The target is a restriction endonuclease, an enzyme that cuts DNA. Its site centres on a helix with an exposed hydrophobic face, bordered by loops and a second, partly acidic helix.

Target sequence: MSTAVAPKPPAQEWTSPLDADGLRLVLERFRAWEPLDVEEVFDDLDAAIGSQTPPVATAVALLGRLRRHLKQLSDITVADDSFPPSAEMTRLVERGVPLLEEPTPAGYRQAVGLARRLAFVTADLIEELIEARYIKEIE

Starting binder, a three-helix minibinder of 87 residues: RRRRRSRLLALLFKLIEYLEEAERRASEAGRGQYAALRAEAADIIEDYESQDVEFPEDDDESLDELGAEVEELGEEFLEQAEEEERR

Here is the predicted structure of the unmutated complex.
Amino acid sequence: MSTAVAPKPPAQEWTSPLDADGLRLVLERFRAWEPLDVEEVFDDLDAAIGSQTPPVATAVALLGRLRRHLKQLSDITVADDSFPPSAEMTRLVERGVPLLEEPTPAGYRQAVGLARRLAFVTADLIEELIEARYIKEIE
Amino acid sequence: RRRRRSRLLALLFKLIEYLEEAERRASEAGRGQYAALRAEAADIIEDYESQDVEFPEDDDESLDELGAEVEELGEEFLEQAEEEERR
């Protein structure tokens, strides 16, 4: 039934001409990449949606980390055409897109609210990925 | 214009080769991460190949430095993938 294995990702904005400076920017992007840290993801989920609200001093940093976690999990979900995501994984990735595009709110309560919304999507997605063996839960 | 590949594109293809090897060395549960990086590199190459502009000729020294940077980065991916497989 699936002749189209996975949805094509949206076009990237990598339109600068290729010269030495452009290639250095590409390499810097790949050099800055870090592997997914599953323990850090779960710690940040607990911080965002656990029983205590995050401290004011750390809320924006937590929001930034949750954005990175969700982006990384979303990229893993759609990376391999021969291992297409389930319908639920696809739905979760799609729910994450507008959240990842929201700017950092100026107010603390708004930042915590966005962090919680990111965390709920992230929690559902990472559980689906672990169950499907896209990623390994660390023991 | 589309008559030949630039040496800069060749370096991106080399990076993809490293990422493909990292994918093979990673655990099955971890390979998706390197597959995502490979897919991003492939998209970048596709964007450049679709452009209807001449690729500039950079000097040999700059290309040698970039080649060394690609090899260094590629080896770091391989080392990381093996470390993750072992634990």

All structures and changes in binding described here are computed, not measured in the lab.

## Mutant 1: A41V and Y48T

Between the starting design and the A41V/Y48T mutant, neither is predicted to bind better. On the binder's second helix, V41 rests against target F30 as alanine did. T48 gives up tyrosine's packing on target P17 and L18 and only grazes W14 and L18, while binder F55 picks up P17, perhaps compensating. The starting design remains the current lead.

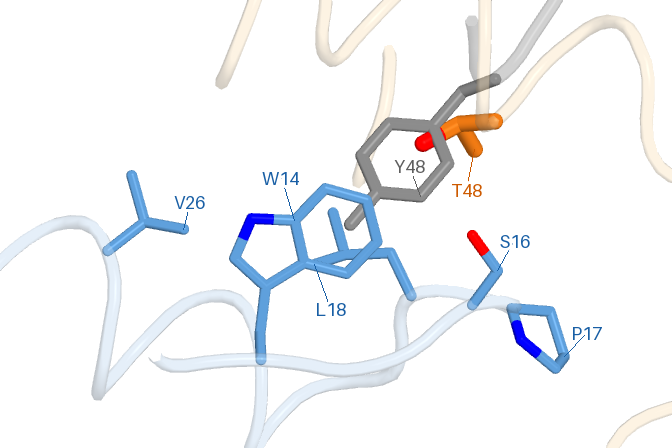
Y48T near target W14, P17 and L18, with the old side chain gray, the new one orange and target residues blue. The close-ups each come from a single predicted structure, whose polar contacts are dashed; some don't hold up in repeat predictions, and the text doesn't count them.

## Mutant 2: L8K and Q51S

L8K with Q51S makes predicted binding far worse. Binder L8, on the first helix, lies against target L18, D19 and L23, while loop residue Q51 only skims target W14 through P17. The mutant cannot be placed reliably, possibly because lysine brings a charge up against the target's leucines.

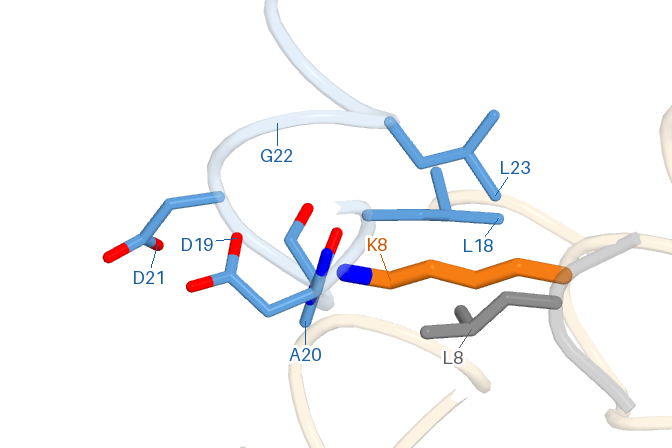
L8K, overlaid on the earlier design's pose, near target L18, D19 and L23.

## Mutant 3: Q33I and V70R

With Q33I and V70R, predicted affinity falls far below the current lead's. Binder Q33, on the second helix, fits among target W33, P35, L36 and I76 and hydrogen-bonds to the L36 backbone. Binder V70, on the third, covers target L27. The mutant's position is uncertain, but isoleucine cannot make that hydrogen bond and arginine is a poor partner for leucine, so either could be responsible.

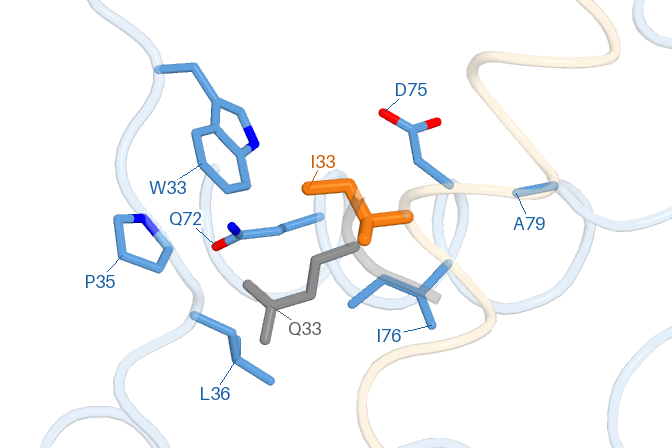
Q33I, overlaid on the earlier design's pose, among target W33, P35, L36 and I76.

## Mutant 4: L9V and Y34T

As for L9V and Y34T, modelled binding gets much worse. In the current lead, L9 meets target L18 and Y34 meets target W33. No dependable complex emerges. Both new side chains are shorter and beta-branched, which may cost reach and helix stability.

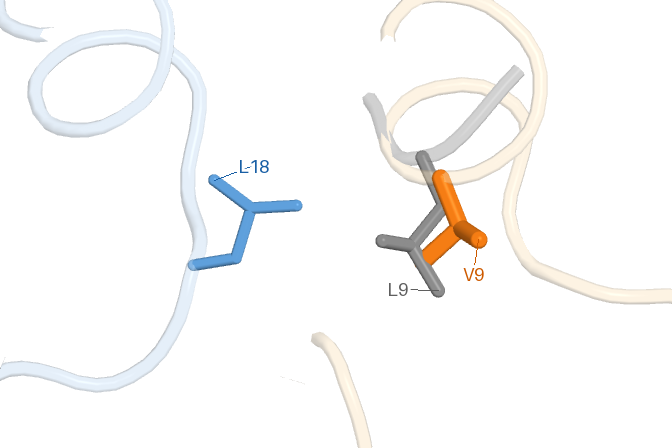
L9V beside target L18.

## Mutant 5: Q33K and F77I

Of the current lead and the Q33K/F77I mutant, the lead is by far the better predicted binder. Its Q33 and third-helix F77 both touch target W33, and F77 also meets target F30. The mutant has no trustworthy placement, and losing either the glutamine's amide or the aromatic ring could be why.

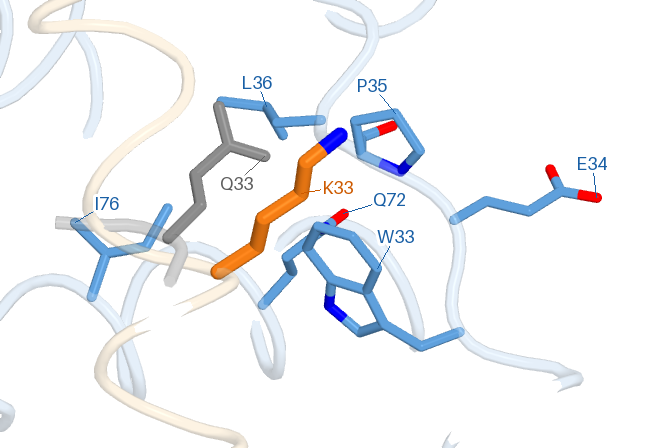
Q33K, overlaid on the earlier design's pose, near target W33, P35 and L36.

## Mutant 6: A35E and L37I

A35E and L37I together weaken computed binding sharply. On the binder's second helix, A35 only brushes target A79, while L37 sits against target F30 and W33. The new contacts are unresolved. Isoleucine may fit those rings poorly, or glutamate may be repelled by target D80.

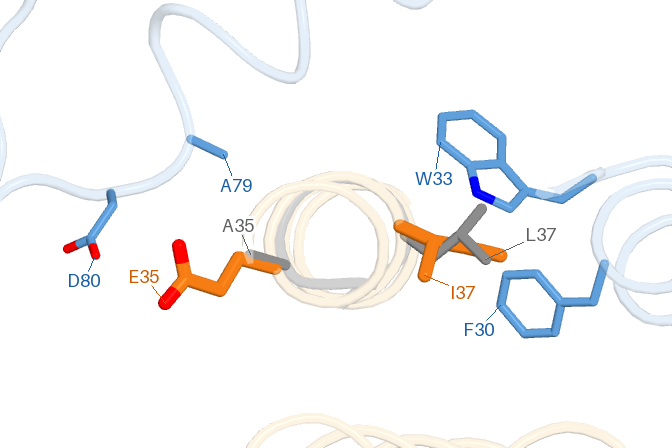
L37I and A35E with target F30, W33, A79 and D80.

## Mutant 7: A29I and E40D

With A29I and E40D, predicted affinity stays about level. Binder I29, on the second helix, still touches target I135 and K136, though the backbone hydrogen bond to I135 disappears. Binder D40 keeps glutamate's salt bridge to target R29 and its contact with target F30. Neither replacement is kept.

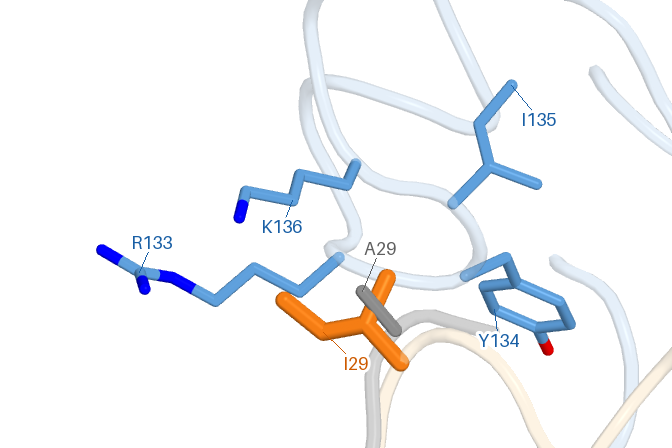
A29I beside target R133, Y134, I135 and K136.

## Mutant 8: Q33K and L66E

For Q33K with L66E, expected binding gets far worse. Binder L66, on the third helix, nestles against target A20, L23 and R24, and the mutant finds no clear binding position. Burying glutamate there is plausibly costly, but Q33K also removes the amide that bonds to target L36.

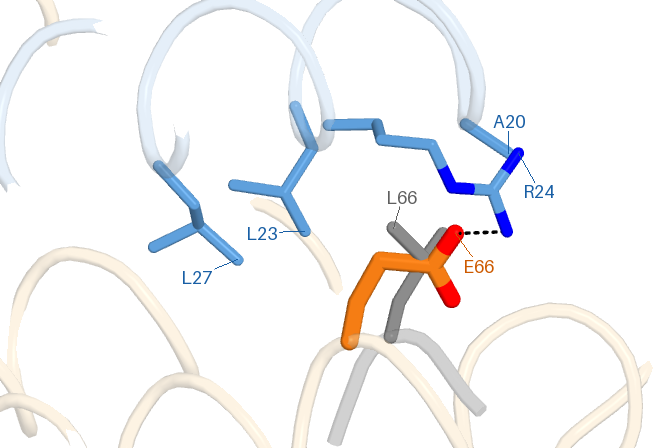
L66E near target A20, L23, R24 and L27.

## Mutant 9: Y34M and L73Q

Between the current lead and the Y34M/L73Q mutant, the lead is predicted to bind better. Its Y34 leans on target W33, and its third-helix L73 on target F30 and R31. The mutant's arrangement is unreliable, but losing a ring and adding polarity may both weaken packing around the target's aromatics.

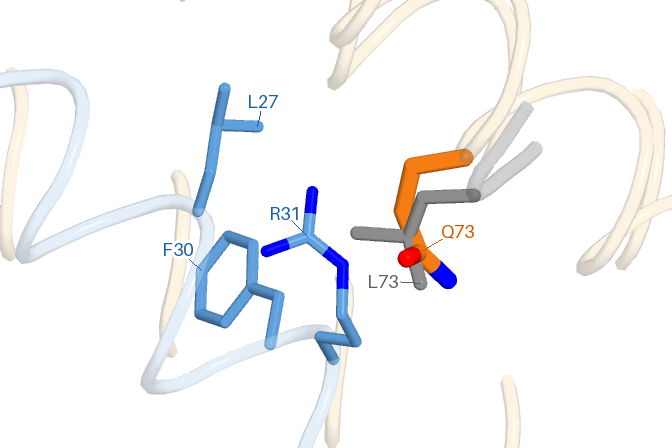
L73Q near target L27, F30 and R31.

## Mutant 10: E28R and A29Y

E28R with A29Y makes predicted binding better. Binder Y29 loses alanine's backbone hydrogen bond but spreads across target R133 as well as I135 and K136, and binder A35 now reaches target A79. Binder loop position 28 stays peripheral, grazing target Y134 instead of R133. The broad ring is a plausible cause, though the replacements are not tested apart. This mutant becomes the current lead.

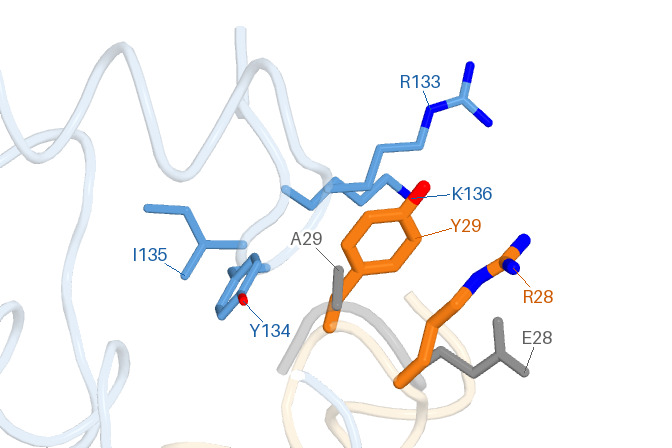
A29Y and E28R beside target R133, Y134, I135 and K136.

## Mutant 11: G32F and D59N

With G32F and D59N, predicted affinity improves over the current lead. On the binder's second helix, G32 hardly reaches target I76 and A79, whereas F32 lies against target D80, F83 and Y134. Binder Y29 also gains target Y134. Binder loop position 59 makes no lasting contact in either form, which suggests that the ring helps by filling vacant space. Both replacements are carried forward.

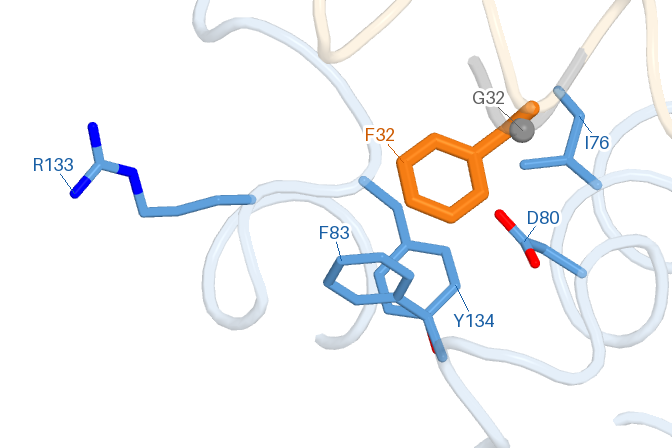
G32F among target I76, D80, F83 and Y134.

## Mutant 12: E23D and F77M

When it comes to E23D and F77M, modelled binding gets far worse. Binder E23, on the first helix, sits near the like-charged target D80, and binder F77 contacts target F30 and W33. No convincing complex forms. As in mutant 5, a large drop accompanies the loss of F77, hinting that its ring matters, although E23D may contribute.

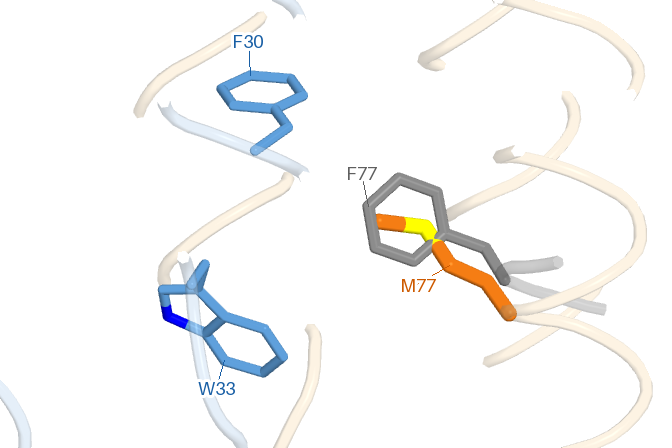
F77M beside target F30 and W33.

## Mutant 13: L8A and V70I

Of the current lead and the L8A/V70I mutant, neither is the clearly better predicted binder. Binder A8 keeps target L18 but lets go of D19 and L23, while binder I70 reaches target L23 in addition to L27. Elsewhere, binder L63 gains target A20 and binder F77 loses target F30. Gains and losses may cancel, and the lead is unchanged.

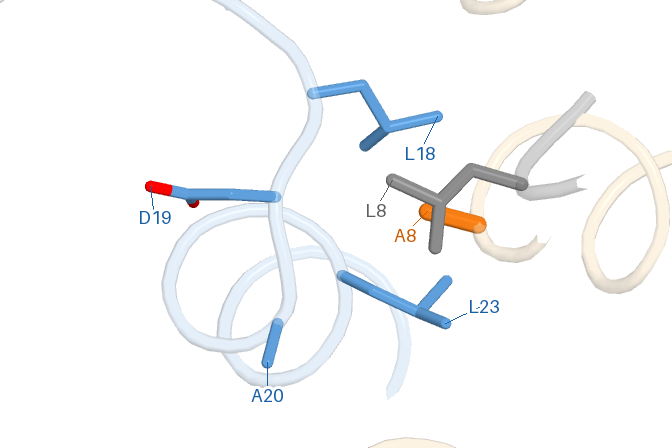
L8A near target L18, D19 and L23.

## Mutant 14: L8T and A39R

L8T and A39R together strengthen computed binding. Binder T8 preserves leucine's contacts with target L18, D19 and L23 and adds a hydrogen bond to the L18 backbone. On the binder's second helix, where A39 made no persistent contact, R39 hydrogen-bonds to the backbone of target V78 and rests on target A79. Either new bond could explain the gain, which comes despite binder Y29 losing target Y134. This mutant becomes the current lead.

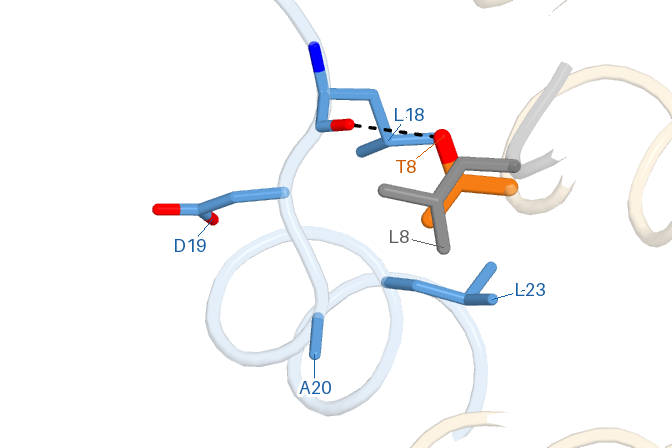
L8T near target L18, D19 and L23.

## Mutant 15: P56V and V70I

With P56V and V70I, the current lead's predicted affinity is roughly retained. Binder loop position 56 has no consistent contact as proline or valine, and binder I70 covers target L27 as valine did. The extra carbon seems to add little, and neither replacement is adopted.

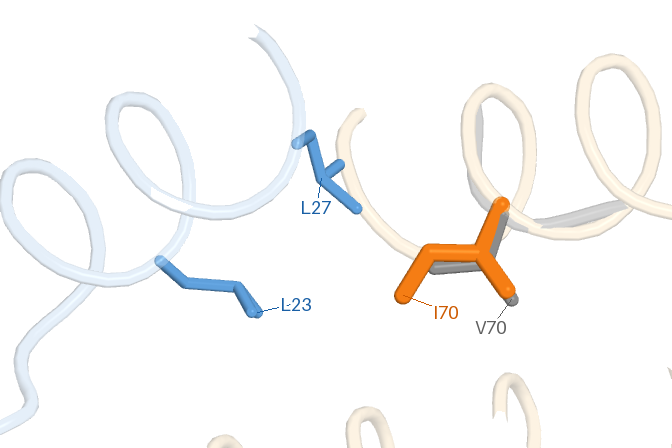
V70I beside target L23 and L27.

## Mutant 16: P56V and S62A

As for P56V and S62A, expected binding stays about where it was. Binder V56 now touches target P17, unlike the proline. On the binder's third helix, S62 skims target A20, and A62 skims both A20 and R24. These edge contacts appear to matter little, and the current lead stands.

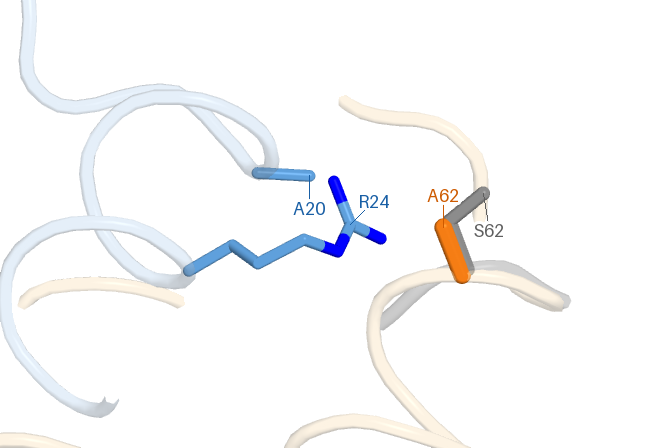
S62A near target A20 and R24.

## What this target wants

The best design overall is mutant 14, which carries L8T, E28R, A29Y, G32F, A39R and D59N. It is predicted to bind far better than the start, with a confidently modelled interface.

Final sequence: RRRRRSRTLALLFKLIEYLEEAERRASRYGRFQYAALRREAADIIEDYESQDVEFPEDNDESLDELGAEVEELGEEFLEQAEEEERR

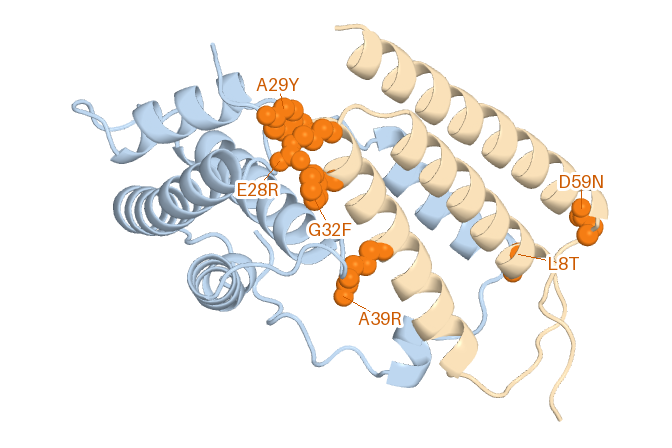
The final complex, with the target pale blue, the binder pale orange and side chains that differ from the start as orange spheres.

The predictions favor a hydrophobic cover over target L18, L23, L27, F30 and W33. The binder supplies it through leucines such as L12, L37, L66 and L73, valine or isoleucine at 70, and the rings of Y34 and F77. Beside this core, they favor keeping binder Q33 for its bond to the target L36 backbone, while either acidic residue at binder position 40 pairs with target R29.

The predicted gains come at the rim. They accompany aromatics at binder positions 29 and 32, facing target F83 and the R133–K136 loop, and side chains at 8 and 39 that can hydrogen-bond to the target backbone, here threonine and arginine.

The predictions disfavor mutants that put a charge at binder position 8, 66 or 70, replace Q33, remove the ring at 34 or 77, make 73 polar, or introduce beta-branching at 9 or 37. Every mutant carries a pair of replacements, so these preferences for single positions remain inferences.